# Side-chain swaps in a minibinder against y4bD/y4pK

## The starting design

The starting design is a helical minibinder of 79 residues, modelled against the uncharacterized protein y4bD/y4pK of Sinorhizobium fredii. All structures and binding outcomes here are computational estimates, not measurements.

Target sequence, possibly a single domain: MRIEFEVTHPFHPWRGQRFVLSTRKQNWGEDRVMFYDADGRLRSLLASWTDVAAPDVFIQIAAGRSFVRPDDLATLAALIEQIERSHGG

Starting binder: PSYAEIMREGLRRVIRKVVRVVEDEDLKRELLDAIEKGLVDTNEGFLRILKRVVRKLKSPRSAPLKAVLENFIKFAENN

Folding the sequences together gives this model.
Amino acid sequence: MRIEFEVTHPFHPWRGQRFVLSTRKQNWGEDRVMFYDADGRLRSLLASWTDVAAPDVFIQIAAGRSFVRPDDLATLAALIEQIERSHGG
Amino acid sequence: PSYAEIMREGLRRVIRKVVRVVEDEDLKRELLDAIEKGLVDTNEGFLRILKRVVRKLKSPRSAPLKAVLENFIKFAENN
């Protein structure tokens, strides 16, 4: 069975792109989706960054303001770290 | 820790991670200097620094970082 997901996080560089779900790991406080990219490399994303998780959690409060929050900074740091690792850095 | 301390550390942590990814050595030095001088310790200063980084990211290899930062800036300024 082929299951697809869409990246939904508002500032993820792949926002709006769709991938084929390979597996979902829901263990011990971790909820990640695994997929193969166009190069055949196994990648992962937090399920909360995609439409496989309940999507209502963290966007609503930021509306209407120029605003930087601790949780948004943590997510941004994680995205940058993911980029670093994918570049072999 | 106070909310202000949590925010300051979060802002600095992001810039340190950007330093690890950027290729331009002069830009890395500029970012580390900005941290030391406290220029990233407010939302306004932080966003100003991210915009400067975006303007200096030119290589195709930098495209994912540039996209993340551009999207974050838009998110922060429109929300």

Binder helices 1 and 4 flank a target helix. From helix 1, Met7, Leu11 and Val14 gather around target Leu73, while Lys17 forms a salt bridge with target Glu81. From helix 4, Leu65, Val68 and Phe72 cover target Leu76, Leu79, Ile80 and Ile83. Asn43, in binder helix 3, meets a target loop at Val68. Both chains have a valine numbered 68, so target residues are always labelled as such; all others are the binder's.

## Trial 1: Asn43Asp and Asn78Ser

Predicted binding is essentially unchanged. Asp43 adds a hydrogen bond to the backbone of target Val68 and reaches target Phe67, while Ser78, in the tail, grazes target Arg65. The extra contacts bring no clear benefit, and the starting design remains the running best.

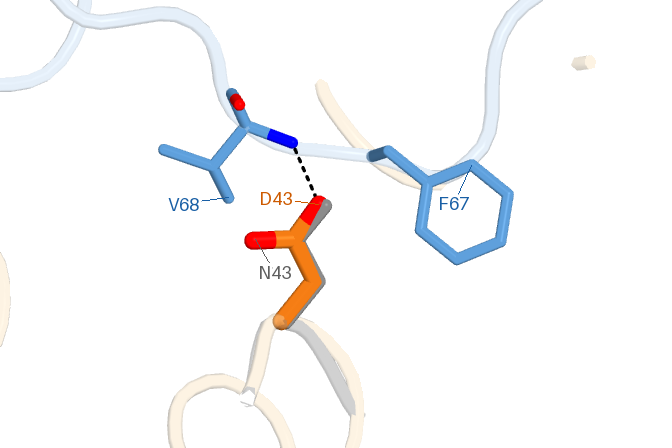
Asn43Asp, with the old side chain in gray, the new one in orange, and target Phe67 and Val68 in blue. The close-ups each come from a single predicted structure, whose polar contacts are dashed; the text follows the consensus of the predictions, so the two can differ.

## Trial 2: Asn79Gln

Computed binding holds about level. The terminal Asn79 brushes the target loop from Ala63 to Phe67; the longer glutamine has no stable contact. Asn78 engages that loop instead, which may compensate. The swap is not kept.

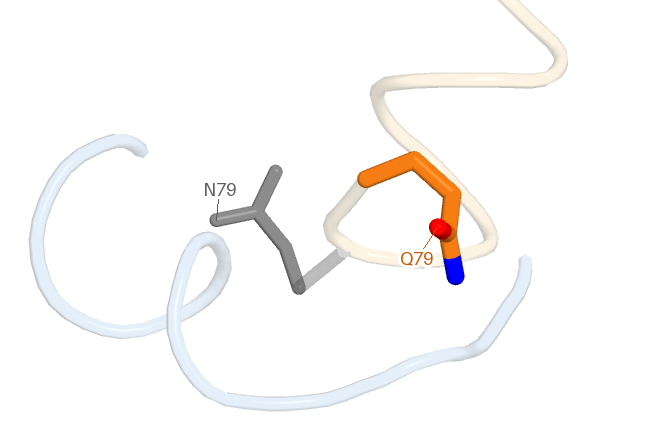
Asn79Gln, with the old binder overlaid on the new pose and no target residue near enough to draw.

## Trial 3: Asn43Asp and Val68Leu

This pair is predicted to bind more tightly and becomes the running best. Asp43 again bonds to the backbone of target Val68. Leu68 gives up target Pro13, keeps target Leu79 and Ile83, and adds target Phe11, Leu76 and Ile80. Its longer hydrophobic side chain plausibly covers this greasy surface better. Trial 1 points toward leucine as the useful change, though neither swap is tested alone.

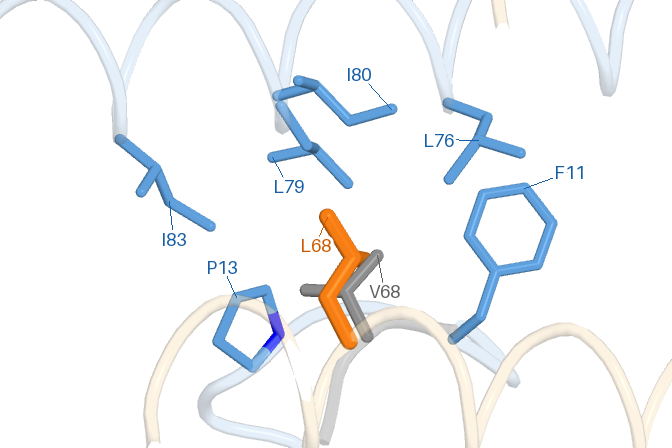
Val68Leu among target Phe11, Pro13, Leu76, Leu79, Ile80 and Ile83.

## Trial 4: Pro1Ser

The swap makes little difference to predicted binding and is dropped. Neither proline nor serine at the binder's N-terminus holds a steady contact with the target.

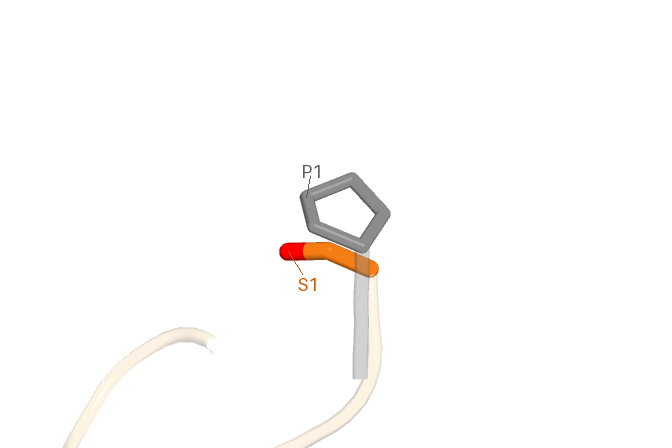
Pro1Ser, with no target residue close enough to show.

## Trial 5: Pro1Gln

Computed binding goes up slightly, and Gln1 joins the running best. Glutamine has no lasting target contact either, so the contacts do not explain the gain.

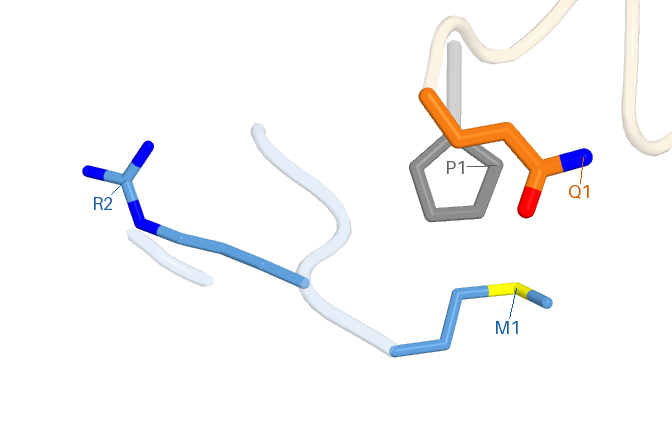
Pro1Gln in overlay, with target Met1 and Arg2.

## Trial 6: Gln1Ser, Leu11Asn, Val18Ile and Asn78Ser

Predicted binding is reduced, so none of these is kept. Leu11 rests against target Leu73, whereas Asn11 hardly reaches it. Ile18 meets target Ile80 more fully than valine does, Ser78 skims the target loop, and Ser1 stays free. A polar amide beside a hydrophobic partner is a likely cost, but it is not isolated here.

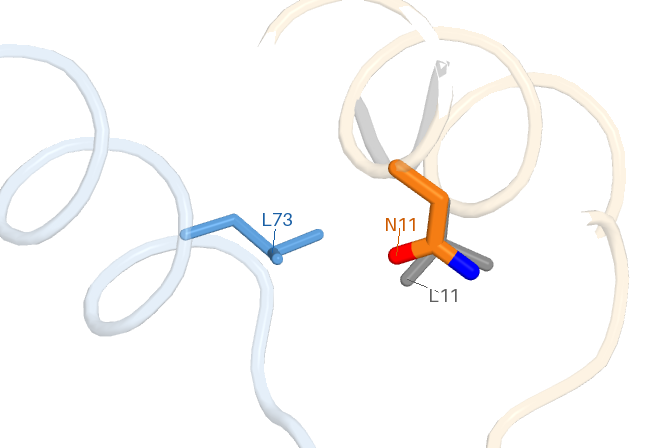
Leu11Asn in overlay, beside target Leu73.

## Trial 7: Met7Asp and Phe72Ile

Computed binding goes down sharply, and the pair is discarded. No reliable pose emerges, leaving only the old contacts to interpret. Met7 lies against target Val68, Arg69, Pro70 and Leu73, and Phe72 against target Asp72 and Leu76. Burying a charge, losing the aromatic ring, or both could undo this packing.

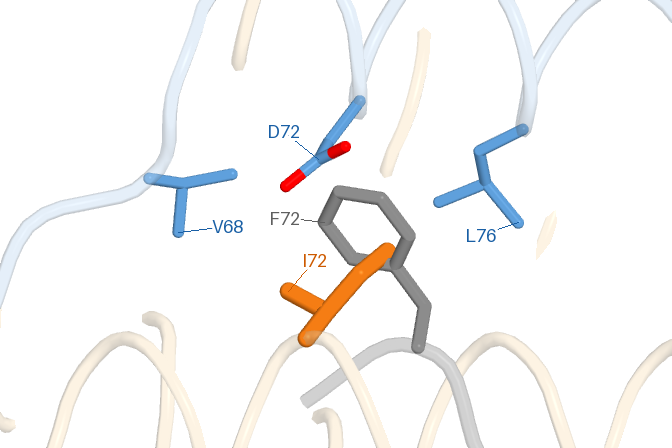
Phe72Ile with target Val68, Asp72 and Leu76.

## Trial 8: Met7Phe and Asp41Lys

These swaps are expected to hurt binding, and the running best stands. Phe7 keeps most of methionine's partners but loses target Arg69. Tyr3 leaves target Pro70, and the Asp43 hydrogen bond moves from target Val68 to target Phe67. Loop position 41 has no steady contact either way. A rigid ring may fit less comfortably than flexible methionine, though the charge reversal could also matter.

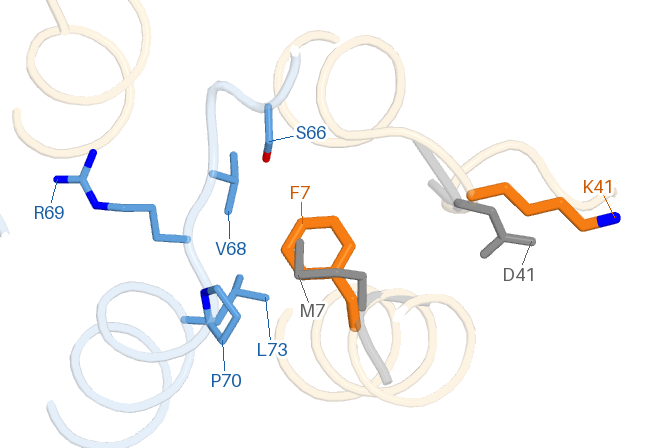
Met7Phe and Asp41Lys in overlay, with target Ser66, Val68, Arg69, Pro70 and Leu73.

## Trial 9: Gln1Trp, Met7Tyr, Phe72Met and Asn79Tyr

The variant is predicted to bind far more weakly and is set aside. It cannot be placed on the target with confidence. Gln1 and Asn79 make little or no contact in the running best, so suspicion again falls on replacing the well-packed Met7 and Phe72.

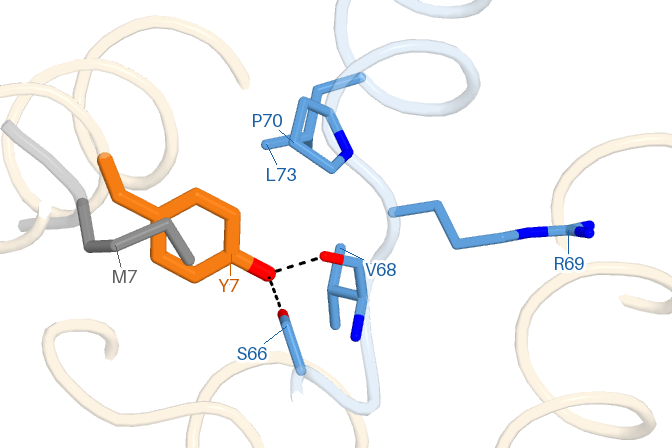
Met7Tyr in overlay, near target Ser66, Val68, Arg69, Pro70 and Leu73.

## Trial 10: Leu11Tyr and Leu68Val

Predicted binding stays about the same, and the pair is not adopted. Tyr11 takes over leucine's contact with target Leu73. Val68 regains target Pro13 but loses target Leu76 and Ile80, while Asn71 bonds to the backbone of target His12. Either both swaps are tolerated or their effects cancel.

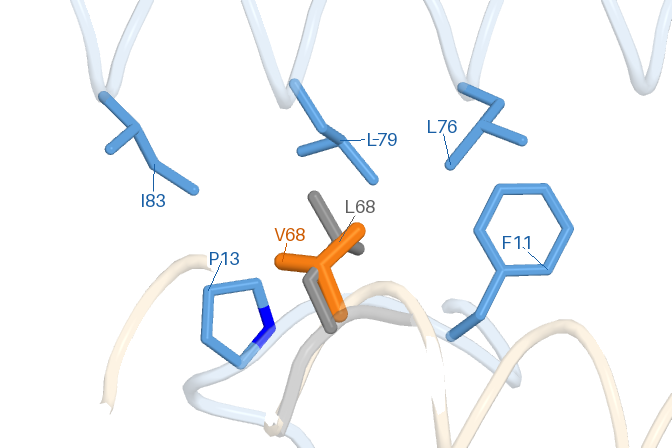
Leu68Val in overlay, with target Phe11, Pro13, Leu76, Leu79 and Ile83.

## Trial 11: Gln1Pro, Leu11Asn, Asp43Asn and Phe75Trp

Together these are predicted to impair binding, and none carries forward. The pose shifts, bringing Pro1 onto target Met1 and Ile3. Trp75 keeps target Asp72 and adds target Val68. However, Asn43 lacks the backbone hydrogen bond, and Asn11 only grazes target Leu73. These losses may outweigh the new contacts.

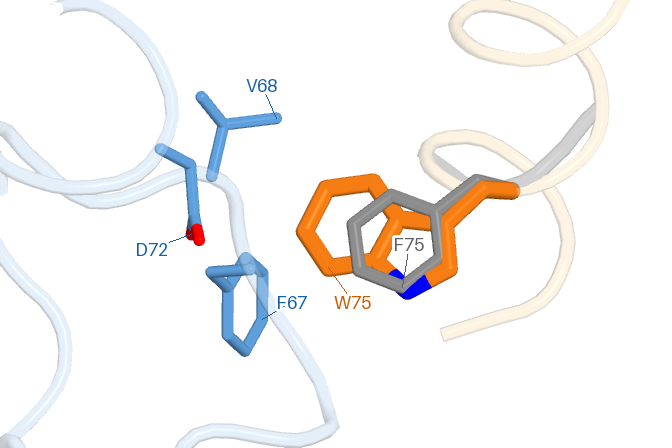
Phe75Trp in overlay, with target Phe67, Val68 and Asp72.

## Trial 12: Val18Ile

Computed binding barely moves, so Val18 stays. The extra methyl group turns a glancing contact with target Ile80 into real packing, but Lys17 loses that same partner and Leu68 loses target Ile83. The swap seems mainly to redistribute contact.

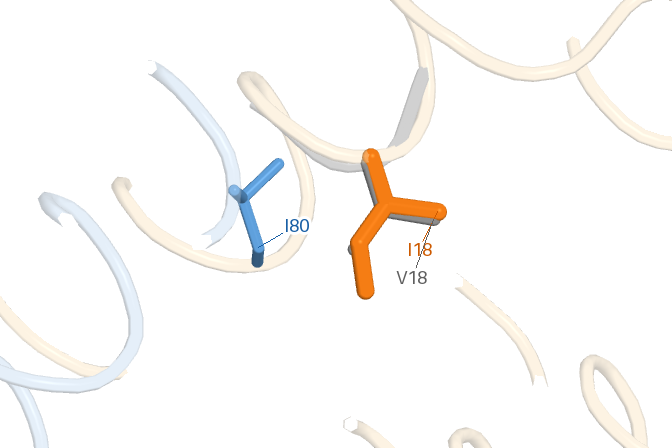
Val18Ile next to target Ile80.

## Trial 13: Ala4Tyr, Met7Phe, Asp43Tyr and Leu68Tyr

Predicted binding is greatly reduced, no trustworthy pose is found, and the set is rejected. Ala4 has no steady contact, but the other rings replace Met7 and Asp43 at the target loop and Leu68 on the target helix. Crowding is plausible, although no single swap can be blamed.

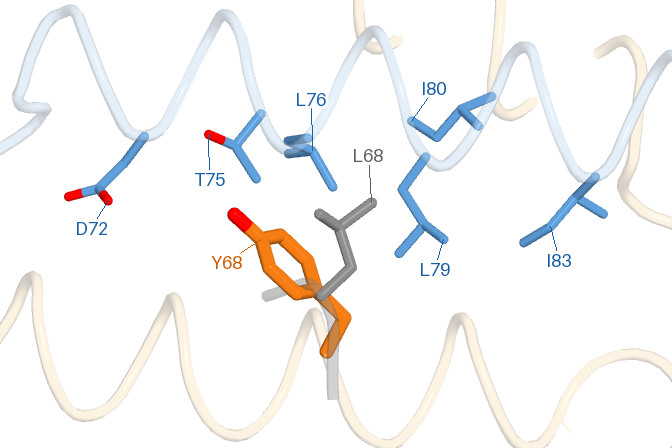
Leu68Tyr with target Asp72, Thr75, Leu76, Leu79, Ile80 and Ile83.

## Trial 14: Leu11Lys and Leu68Val

Computed binding falls steeply, with no dependable pose, and the running best is retained. This design differs from that of trial 10 only in having lysine rather than tyrosine at position 11, which ties the difference to that residue. A charge is probably costly where leucine or tyrosine covers target Leu73.

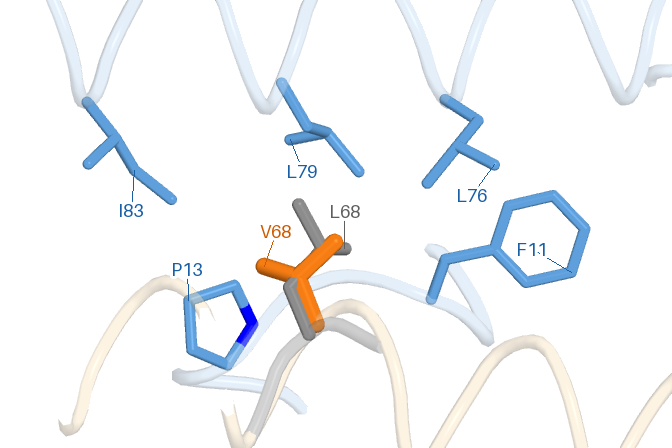
Leu68Val among target Phe11, Pro13, Leu76, Leu79 and Ile83.

## Trial 15: Leu11Tyr, Glu25Pro, Lys56Arg and Pro64Glu

Predicted binding is slightly improved, and all four swaps enter the running best. Tyr11 preserves the contact with target Leu73, as Glu64 does with target Ile83. Positions 25 and 56, in helices 2 and 3, remain without steady contacts. Arg13 and Val14 pick up target Ala77, hinting that helix 1 settles a little differently, but the credit cannot be assigned.

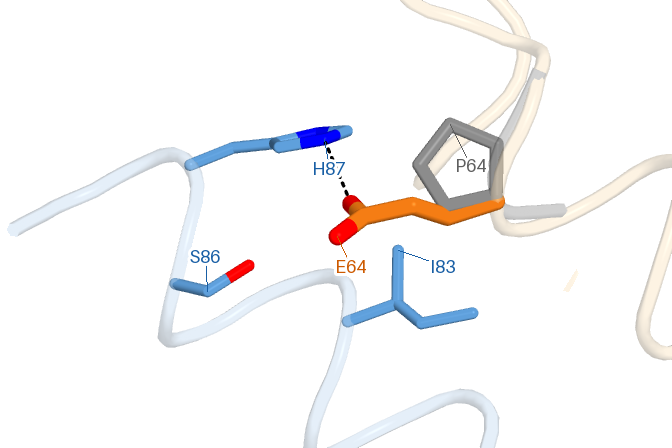
Pro64Glu in overlay, with target Ile83, Ser86 and His87.

## Trial 16: Met7Arg and Leu65Val

The pair is expected to hurt binding and is not kept. Arg7 bonds to the backbone of target Val68 and still meets target Pro70, but loses methionine's other packing, including target Leu73. The shorter Val65 leaves target Ile80 and only brushes target Ile83. The hydrogen bond apparently does not repay the lost hydrophobic contact.

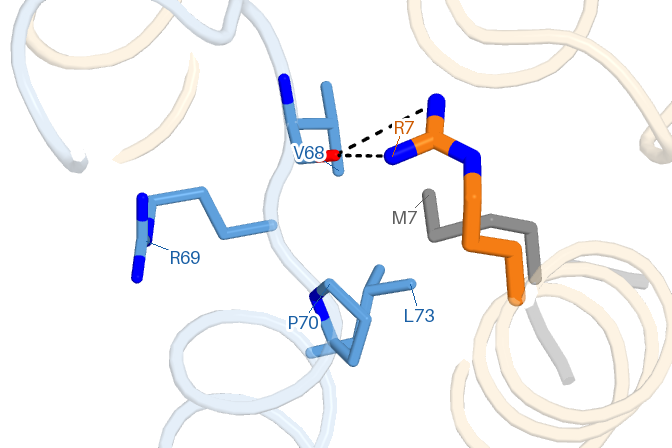
Met7Arg with target Val68, Arg69, Pro70 and Leu73.

## The final design

The overall best comes from trial 15: QSYAEIMREGYRRVIRKVVRVVEDPDLKRELLDAIEKGLVDTDEGFLRILKRVVRRLKSPRSAELKALLENFIKFAENN

It carries Pro1Gln, Leu11Tyr, Glu25Pro, Asn43Asp, Lys56Arg, Pro64Glu and Val68Leu. It is predicted to bind much more tightly than the starting design, with moderate confidence in the modelled interface.

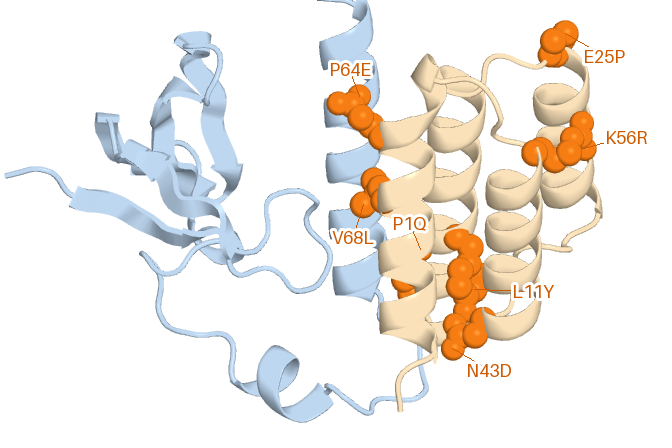
The final complex, with the target in pale blue, the binder in pale orange and side chains changed from the start as orange spheres.

## What this target wants from a binder

The predictions favor hydrophobic cover along the target helix from Leu73 to Ile83. Position 11 accepts leucine or tyrosine against target Leu73. Leu68 reaches more of that helix than valine does, although valine is tolerated alongside Tyr11. Met7, Leu65 and Phe72 look worth preserving: every design replacing any of them has lower computed binding, though always with other swaps present.

Around this core, the favored design has Asp43 bonded to the backbone of target Val68. Lys17 and Arg20 form salt bridges with target Glu81 and Glu84, respectively, though neither position is varied.

The predictions argue against lysine at position 11 and, less directly, against asparagine there, charged or aromatic residues at position 7, and several bulky rings added at once. They give little reward for new contacts that come at the expense of existing packing.